Side-chain swaps in an antibody Fv against ORF117

The starting design is an antibody Fv, a pair of heavy and light variable domains, that sits against its target through the three heavy-chain CDR loops. The target is ORF117, an uncharacterized protein from Acidianus two-tailed virus. Every structure and binding outcome here is a computational prediction, not a measurement.

Target sequence: MGVWSVVLYLLNTLIVPFRDERAKFEIERVSAEEAKKIIQMHNSQFVSAIGHSASANALSLLLGVAVPVNRTEVFFNVGDEAIAMALKKRLAEGQVLRTVQELEAVGFDLYYIKRVQ

Starting design: VH: QVQLVQSGAEVKKPGASVKVSCKGSGYTSEDYLIHWVRQAPGQRLEWIGEILVTIELPKYNQKFKGRVTLTVDISASTAYMELSSLRSEDTAVYYCARSDQDSLIRIFDIWGQGTLVTVSS VL: DVVMTQSPLSLPVTPGEPASISCRSSQSLPPYNGKNPLNWYLQKPGQSPQLLIYGASKRASGVPDRFSGSGSGTDFTLKISRVEAEDVGVYYCMQTVQGPYTFGQGTKVEIK

Predicted starting complex, target first:
């Protein structure tokens, strides 16, 4: 096993901070099923960087795993990966999405992000 | 004062099903998970599964997948565990326990009083 | 599954004396955001388990400071600096790094 580890992040934004002066990322739009496969390839091990329960619940609905709320800064190292959900409408404070149908009414896109350099 | 109150003891025959309830009170939000844990006589605690209450999303110990169903009635603040195809080795005290959704580690900070399920021929 | 192994399984103690319980995991338990995914529970006779220590080292609300937890990786320890009569019961460690979450065998602490 190498001495480094690749992290799979769960995000609710396409903002991908990094500490180096330059970085290259590959970003592709993915389906919920593709995102689930990525989670499975990581043995369902991931780091949430989602600071609000509504966003965490929405991603939990899509991925079929309980996504914790975790207010943390994320800085991508080379090889790090992420699944990011972007909602098409802003959720009201205290709004709860309980079903996939409710989430589809809001609208969303999912992205797979990998830092390649 | 947050508490979990479980339904009463059950006696069942092999092949039957049992449904145990876990009613919560004193909560200020729905952002938590309910876990189910059992303890057979003289044995260690064994995690059965969890359910994210807000969206009714269950996750099961593979050992019980296919025989256990976890559900929630949010309006009644009650979680349920149904275990089917009972065997004598399912005789145990069944506990529910709570953890916060935003916990990065599962901390079971509130436990129900336990429900004895006896499976005998 | 991650196997949790406690030692000793039976621990008779004299009141006022220290006690130490070891918990070892079959694989490393890496921390999540600085928190070790290892918790300790006490099950007093006839009662439900109760949270004692979380994150390997943090005392739950209401837990006396004679209880302390330490460790990381695969090796964790619960210590009682001076055992009191109300400390009798079975102590369990539990890992939460991955499902299924698993408990140790338990350590029965009793007054001799």
């Amino acid at each position: 096993m190498g001495v480094w580890s690749v992290v799979l992040y769960l995000l609710n934004t396409l903002i991908v901070p990094f500490r180096d002066e330059r970085a290259k990322f590959e970003i592709e739009r993915v389906s919920a099923e593709e995102a689930k496969k990525i989670i499975q390839m990581h043995n369902s091990q991931f780091v949430s960087a989602i600071g609000h329960s509504a966003s965490a619940n929405a991603l939990s609905l899509l991925l079929g795993v309980a996504v914790p709320v975790n207010r943390t800064e994320v800085f991508f190292n080379v090889g790090d990966e992420a699944i990011a959900m972007a909602l098409k409408k802003r959720l009201a404070e205290g709004q709860v999405l309980r079903t996939v149908q409710e989430l589809e009414a809001v609208g969303f896109d999912l992205y797979y992000i990998k830092r390649v350099q | 004062q947050v508490q979990l109150v479980q339904s009463g003891a059950e006696v069942k025959k092999p092949g039957a099903s049992v449904k145990v309830s876990c009613k919560g009170s004193g909560y200020t939000s729905e952002d938590y998970l309910i876990h189910w844990v059992r303890q057979a006589p003289g044995q260690r605690l064994e995690w059965i599964g969890e359910i994210l209450v807000t969206i009714e999303l269950p996750k099961y110990n593979q050992k019980f997948k296919g025989r256990v169903t976890l559900t929630v009635d949010i309006s009644a603040s009650t979680a349920y565990m149904e275990l089917s195809s009972l065997r004598s080795e399912d005789t145990a005290v069944y506990y529910c326990a709570r953890s916060d959704q935003d916990s990065l580690i599962r901390i079971f900070d509130i436990w129900g009083q336990g429900t004895l399920v006896t499976v005998s021929s | 599954d991650v196997v949790m192994t406690q030692s000793p399984l039976s621990l008779p103690v004299t009141p006022g004396e220290p006690a130490s319980i070891s918990c070892r995991s079959s694989q490393s338990l890496p921390p999540y955001n600085g928190k070790n995914p290892l918790n300790w529970y006490l099950q007093k006779p006839g009662q439900s388990p109760q949270l004692l220590i979380y994150g390997a080292s943090k005392r739950a609300s209401g837990v006396p400071d004679r209880f302390s937890g330490s460790g990381s990786g695969t090796d964790f320890t619960l210590k009682i600096s001076r055992v009191e009569a109300e400390d009798v019961g079975v102590y369990y460690c539990m890992q939460t790094v991955q499902g299924p979450y698993t408990f140790g065998q338990g350590t029965k602490v009793e007054i001799k």

Numbering is sequential along each chain. Binder residues are marked heavy or light, and unmarked residues belong to the target.

In CDR-H1, heavy Glu30 forms a salt bridge with Arg98, and heavy Asp31 hydrogen-bonds to Ser53. CDR-H2 lays mostly aliphatic side chains over helix residues Asn57, Ser60 and Leu61 and the loop from Gly64 to Ala66. CDR-H3 follows that loop onward, from Val67 to Asn70. Each step modifies the running best, initially this design.

1. Heavy T54Y replaces a CDR-H2 threonine that rests on Asn57 and hydrogen-bonds through its backbone to Arg98. Predicted affinity shows a steep decline from the running best. The Fv has no reliable placement, perhaps because a phenol ring cannot fit where threonine sits. The swap is dropped.

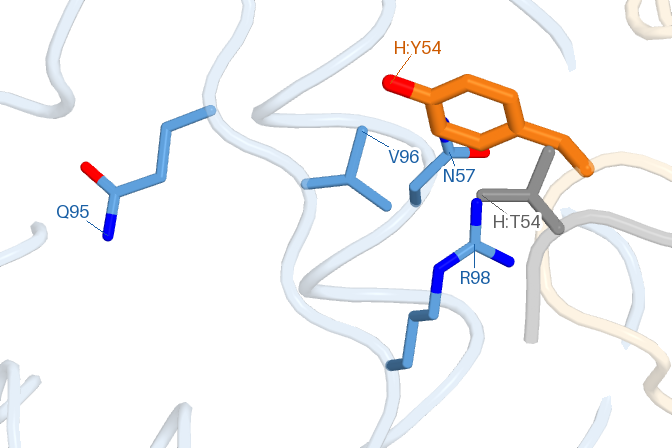
Heavy T54Y near Asn57, Gln95, Val96 and Arg98, with the old side chain gray, the new one orange and target residues blue. Only one of the repeated predictions is pictured each time, with dashes for its possible hydrogen bonds; only those that persist from model to model count as bonds in the text.

2. Heavy I55D + Q101H + R106V alters two loops. Heavy Ile55 lies against Asn57, Ser60, Leu61 and Arg98, heavy Gln101 hydrogen-bonds to Asn57 and the Val67 backbone, and heavy Arg106 grazes Ala66. Modelled binding after these swaps is far worse than that of the running best, which stays. The pose is uncertain. Burying a carboxylate beside Leu61 could be costly, but no swap is isolated.

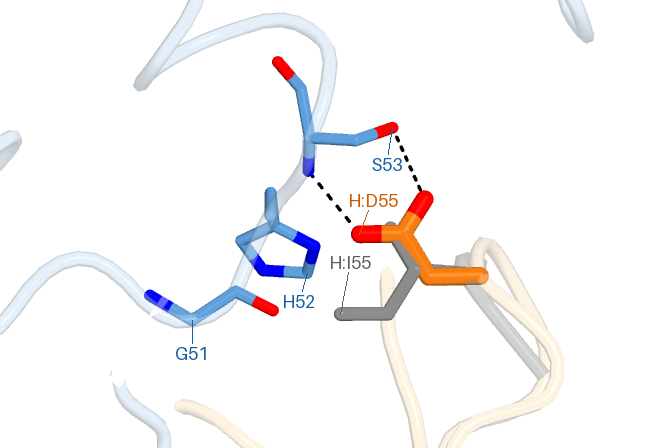
Heavy I55D with Gly51, His52 and Ser53, the old binder laid onto the new pose.

3. Heavy L52Y + S103G changes a leucine resting on Ala66 and a serine that brushes Pro68. According to the structural model, the pair greatly decreases binding, and it is discarded. No dependable pose emerges. Crowding by tyrosine is plausible, although glycine might also loosen CDR-H3.

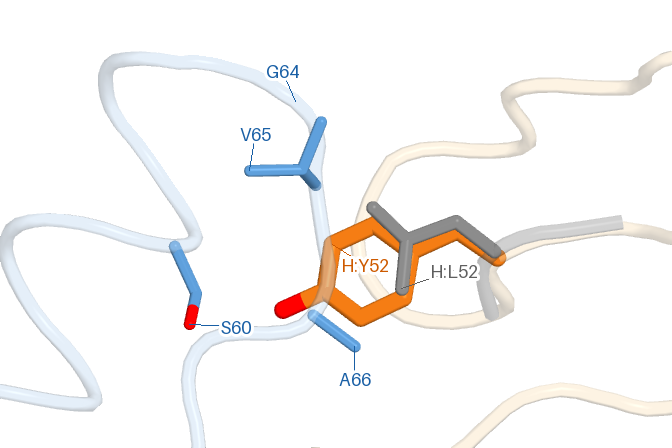
Heavy L52Y with Ser60, Gly64, Val65 and Ala66, the old binder overlaid on the new pose.

4. Heavy L33Y + L52N replaces two leucines at Ala66, the first in marginal contact and the second packed against it. Binding under these swaps is predicted to be severely impaired, so both leucines stay. The new contacts cannot be trusted, but the small methyl group of Ala66 may prefer aliphatic neighbors.

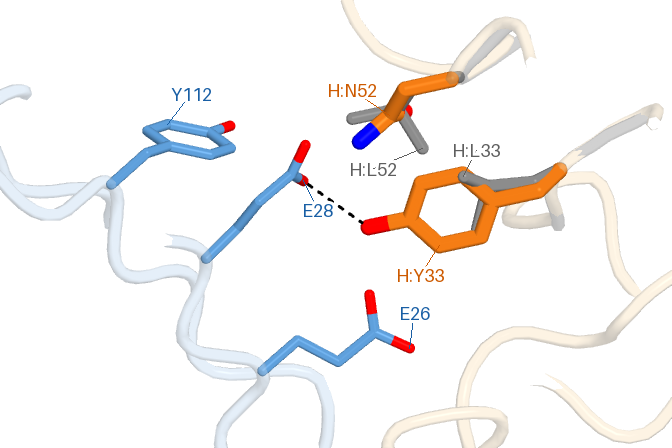
Heavy L33Y + L52N with Glu26, Glu28 and Tyr112, the old binder superposed on the new pose.

5. Heavy I55Y changes only the isoleucine lying among Asn57, Ser60, Leu61 and Arg98. The variant's computed affinity is sharply decreased relative to the running best, and it is set aside. With no settled pose, we can only infer that this site suits a branched aliphatic group better than a long, flat ring.

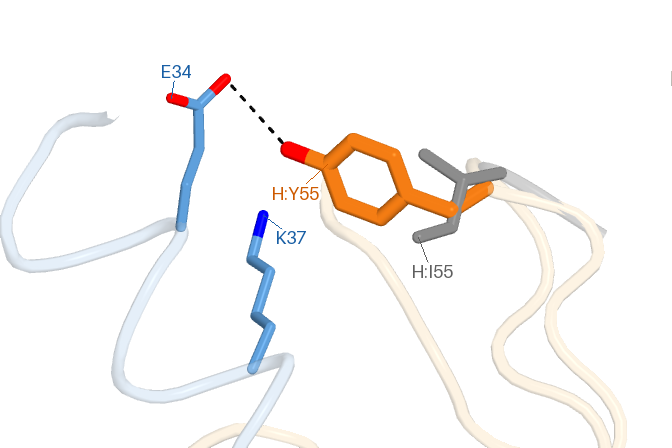
Heavy I55Y with Glu34 and Lys37, the old binder laid onto the new pose.

6. Heavy Q101W + D102S + L104Q reworks CDR-H3, where the glutamine bonds to Asn57 and Val67, the aspartate leans on Val69, and the leucine covers Pro68 and Asn70. Predicted affinity falls far below the running best, which stands. The placement is unreliable. Tryptophan's bulk is a reasonable suspect, though the swaps are not separated.

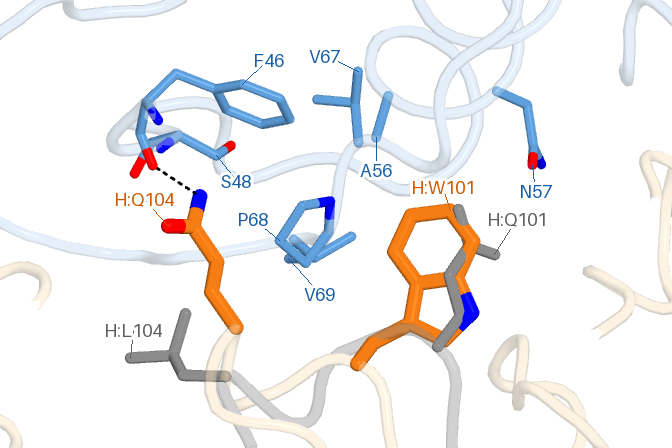
Heavy Q101W + L104Q near Phe46, Ser48, Asn57 and Val67 to Val69.

7. Heavy Q101N + L104Q shortens the amide that bonds to Asn57 and Val67 and replaces the leucine on Pro68 and Asn70. Modelled binding afterward is better than that of the running best, and both swaps carry forward. Heavy Asn101 keeps the Val67 backbone bond and packs against Pro68, while heavy Gln104 lies on Phe46 and bonds to its backbone. Heavy Thr54 now hydrogen-bonds to Asn57, although the CDR-H1 links to Arg98 and Ser53 lapse. Amides both donate and accept hydrogen bonds, which probably suits the exposed backbone of these target loops.

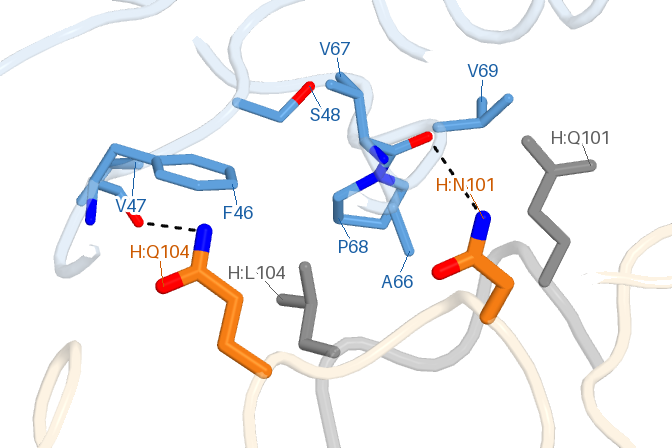
Heavy Q101N + L104Q near Phe46 to Ser48 and Ala66 to Val69.

8. Heavy D102Q + S103G changes two residues that skim Pro68, the aspartate also skimming Val69. According to the model, binding is essentially unaffected, so the pair is not kept. Heavy Gln102 packs against Val69, heavy Gly103 and heavy Asn101 bond backbone to backbone with it, and the Arg98 salt bridge returns. Lost packing on Phe46 may offset these gains.

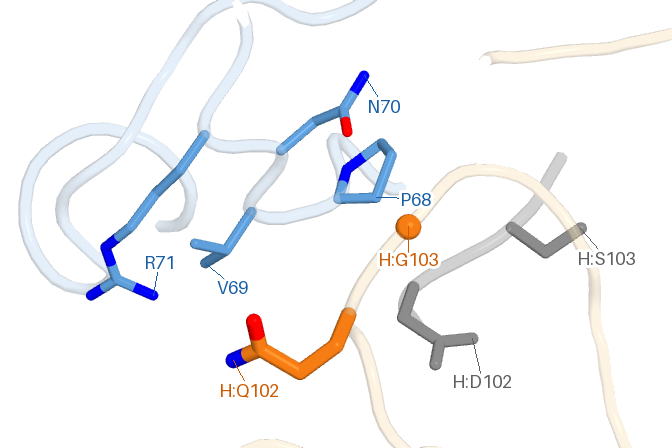
Heavy D102Q + S103G beside Pro68, Val69, Asn70 and Arg71.

9. Heavy T54V + heavy D102Q + light V97F replaces the threonine bonded to Asn57 and Arg98, the aspartate near Pro68 and Val69, and a CDR-L3 valine that grazes Gln45. Predicted binding is preserved at about the same level, and the running best stays. Heavy Val54 keeps the backbone bond to Arg98 and packs against Asn57 and Val96, while the other new residues remain peripheral. The Arg98 salt bridge reappears but light Tyr32 loses its packing on Phe46, possibly an even trade.

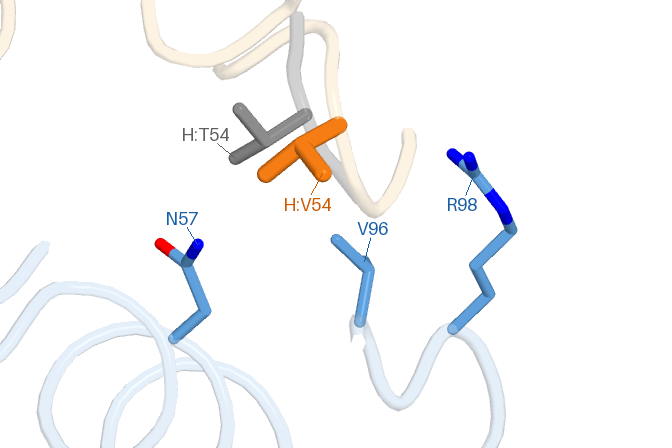
Heavy T54V near Asn57, Val96 and Arg98.

10. Heavy S103G removes a side chain in faint contact with Pro68. The variant's computed affinity roughly matches the running best, and it is not adopted. Glycine touches Pro68 just as lightly, suggesting that the serine hydroxyl contributes little. This also points to heavy L52Y as the likelier problem in step 3.

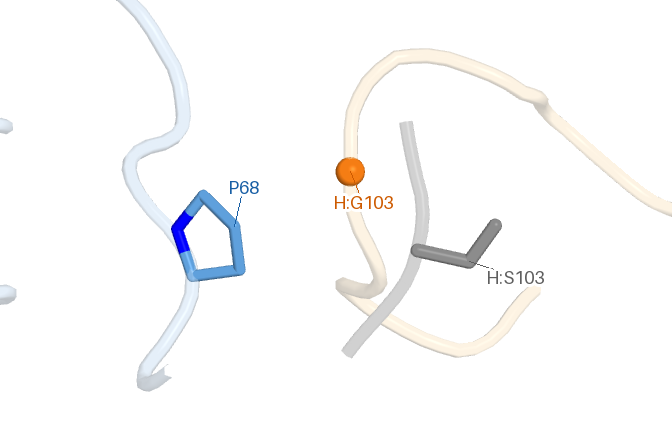
Heavy S103G beside Pro68.

11. Heavy I55N + N101F replaces the isoleucine on Ser60 and Leu61 and the asparagine that holds the Val67 backbone and touches Pro68. The affinity prediction is a large decline from the running best, so neither swap survives. No credible pose remains. A polar group on a packing site and a ring unable to replace an amide's hydrogen bond could each be responsible.

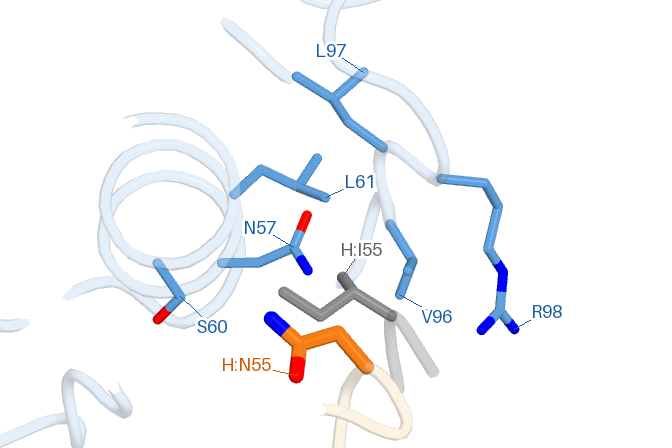
Heavy I55N near Asn57, Ser60, Leu61 and Val96 to Arg98.

12. Heavy T54V + D102Q changes the threonine bonded to Asn57 and Arg98 and the aspartate at the edge of Pro68 and Val69. Binding after these swaps is predicted to be better than that of the running best, and both are kept. Heavy Val54 retains the Arg98 bond and meets Val96, heavy Leu57 regains Ser60, and heavy Gln102 stays marginal. Valine has threonine's shape with a methyl for the hydroxyl, which may suit Val96, though removing the aspartate's charge could also help.

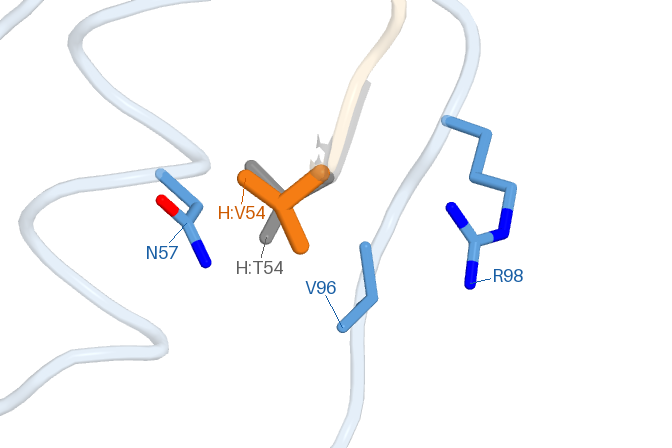
Heavy T54V with Asn57, Val96 and Arg98.

13. Light N36S shortens a CDR-L1 residue that has no consistent target contact. According to the model, it increases binding, and it joins the running best. Light Ser36 makes no steady contact either. Elsewhere, heavy Asp31 and heavy Gln102 gain hydrogen bonds to Ser53, heavy Asn101 pairs backbones with Val69, and light Tyr32 releases Phe46. The effect appears indirect, perhaps through how the loops settle.

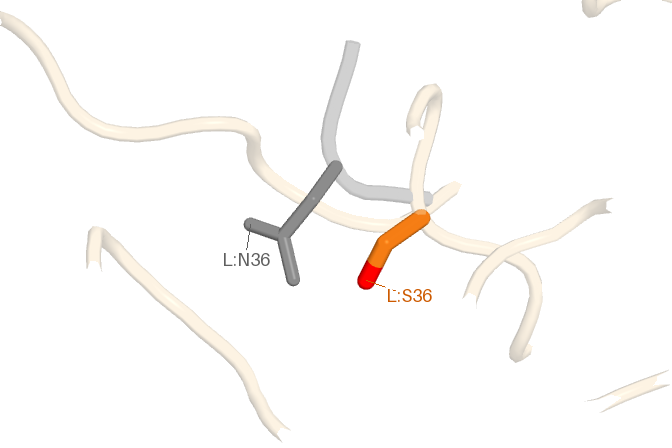
Light N36S, with no target residue close enough to draw.

14. Heavy S103F + light Y32V + light V97Q replaces a serine whose backbone bonds to that of Val69, a tyrosine on Val47 and a valine on Gln45. Modelled binding under these swaps is impaired, and they are dropped. Light Gln97 still meets Gln45, but heavy Phe103 loses the backbone bond and light Val32 scarcely reaches Val47. Either loss might matter, as might contacts lost at Ser53, Ser60 and Val96.

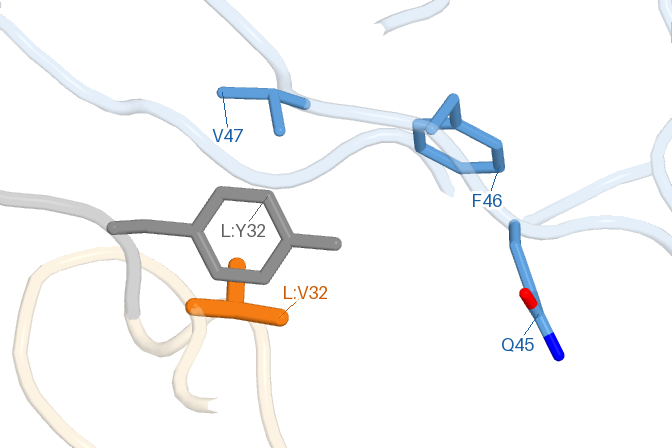
Light Y32V near Gln45, Phe46 and Val47.

15. Heavy E30D + S103Y shortens the glutamate paired with Arg98 and enlarges the serine bonded to the Val69 backbone. The variant's expected affinity is decreased relative to the running best, which remains. The pose shifts, neither new residue holds a steady contact, and heavy Val54 loses Val96 and Arg98. Aspartate may be too short for the salt bridge, or tyrosine may displace CDR-H3.

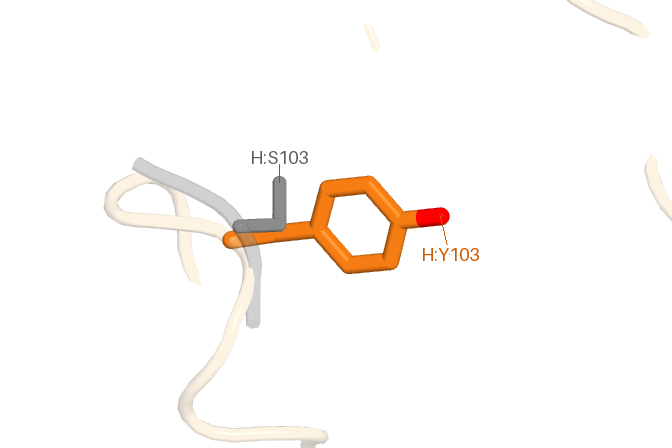
Heavy S103Y, the old binder laid onto the new pose, with no target residue close enough to draw.

16. Heavy N101R + Q102D + Q104I replaces three amides. The first lies along Val67 to Val69, the second meets Ser53 and Val69, and the third bonds to the Phe46 and Ser48 backbones while touching Val47 and Asn70. Predicted affinity declines from the running best, so the amides stay. Heavy Arg101 bonds to Asn57 and the Ala56 and Val67 backbones, but heavy Asp102 only grazes Val69 and heavy Ile104 keeps only Asn70. Arginine's bonds apparently cannot repay the polar contacts lost here and in CDR-H1.

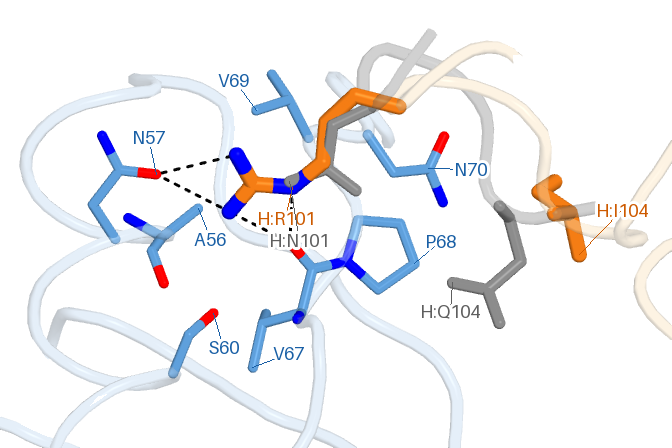
Heavy N101R + Q104I near Ala56, Asn57, Ser60 and Val67 to Asn70.

17. Heavy S103G + light P31L + light V97F changes the serine bonded to the Val69 backbone, a proline without steady contact and the valine on Gln45. Computed binding afterward is better than that of the running best, and all three carry forward. Heavy Gly103 keeps the backbone bond, light Leu31 stays off the interface, and light Phe97 packs against Gln45 while adding a bond from its own backbone. Heavy Ile55 regains Arg98, although contacts to Ser53, Ala66 and Val96 are lost. The Gln45 bond may help, but light V97F brings no evident benefit in step 9, so no single swap earns the credit.

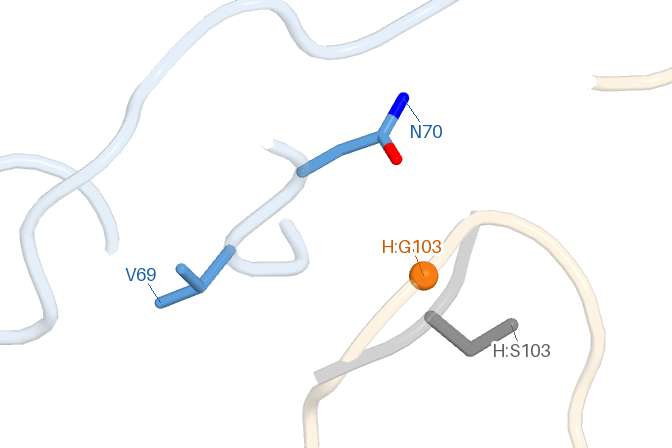
Heavy S103G beside Val69 and Asn70.

18. Heavy L57Q + R106M replaces the leucine covering Gly64 and Val65 and an arginine that brushes Ala66 and Pro68. According to the model, the pair strongly decreases binding, and it is rejected. The Fv cannot be placed with confidence. Losing nonpolar cover over Val65 is one possible cause, and losing the arginine is another.

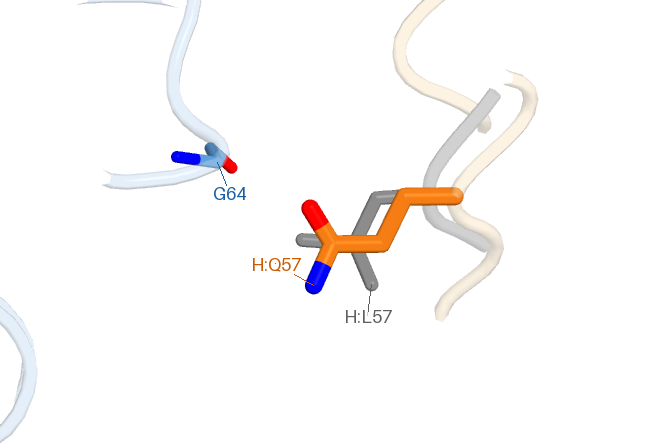
Heavy L57Q with Gly64, the old binder overlaid on the new pose.

19. Heavy D31Y + E50W replaces an aspartate lightly touching Ser53, Asn57 and Val69 and a glutamate just reaching Ala66. Predicted binding is heavily impaired, and the running best is unchanged. The pose is too uncertain for contacts to explain this, though large rings may not fit at these margins.

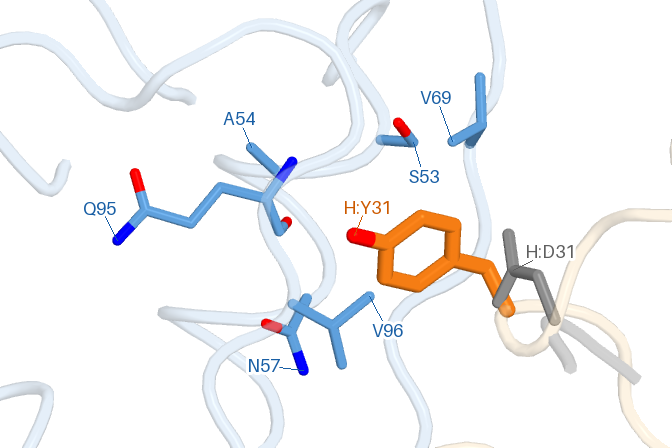
Heavy D31Y near Ser53, Ala54, Asn57, Val69, Gln95 and Val96.

The overall best is the design from step 17, carrying heavy T54V + Q101N + D102Q + S103G + L104Q and light P31L + N36S + V97F. Its interface is confidently modelled, and it is predicted to bind far better than the start.

Final design: VH: QVQLVQSGAEVKKPGASVKVSCKGSGYTSEDYLIHWVRQAPGQRLEWIGEILVVIELPKYNQKFKGRVTLTVDISASTAYMELSSLRSEDTAVYYCARSDNQGQIRIFDIWGQGTLVTVSS VL: DVVMTQSPLSLPVTPGEPASISCRSSQSLPLYNGKSPLNWYLQKPGQSPQLLIYGASKRASGVPDRFSGSGSGTDFTLKISRVEAEDVGVYYCMQTFQGPYTFGQGTKVEIK

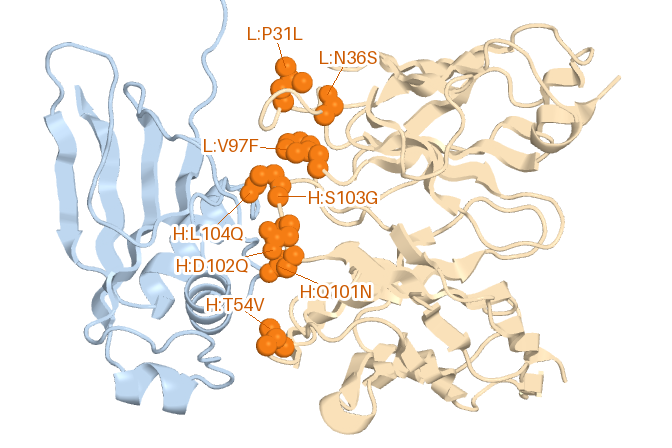
The whole final complex, target pale blue and binder pale orange, with side chains that differ from the start as orange spheres.

The predictions favor an aliphatic CDR-H2: heavy Leu52 on Ala66, heavy Ile55 on Ser60, Leu61 and Arg98, and heavy Leu57 on Gly64 and Val65. Arg98 also takes a backbone bond from compact heavy Val54 and a salt bridge from heavy Glu30.

In CDR-H3 they favor hydrogen bonds to the target's backbone, with heavy Asn101 at Val67 and Val69, a small residue at heavy 103 beside Val69, and heavy Gln104 at Phe46 and Ser48. Heavy Gln102 rests on Val69, light Phe97 meets Gln45, and light Asn33 bonds to Thr72.

The clearest thing to avoid is tyrosine at heavy 54 or 55. On the weaker evidence of combined swaps, the predictions also disfavor polar replacements at heavy 52, 55 and 57, and aromatic rings at heavy 52, 101 and 103.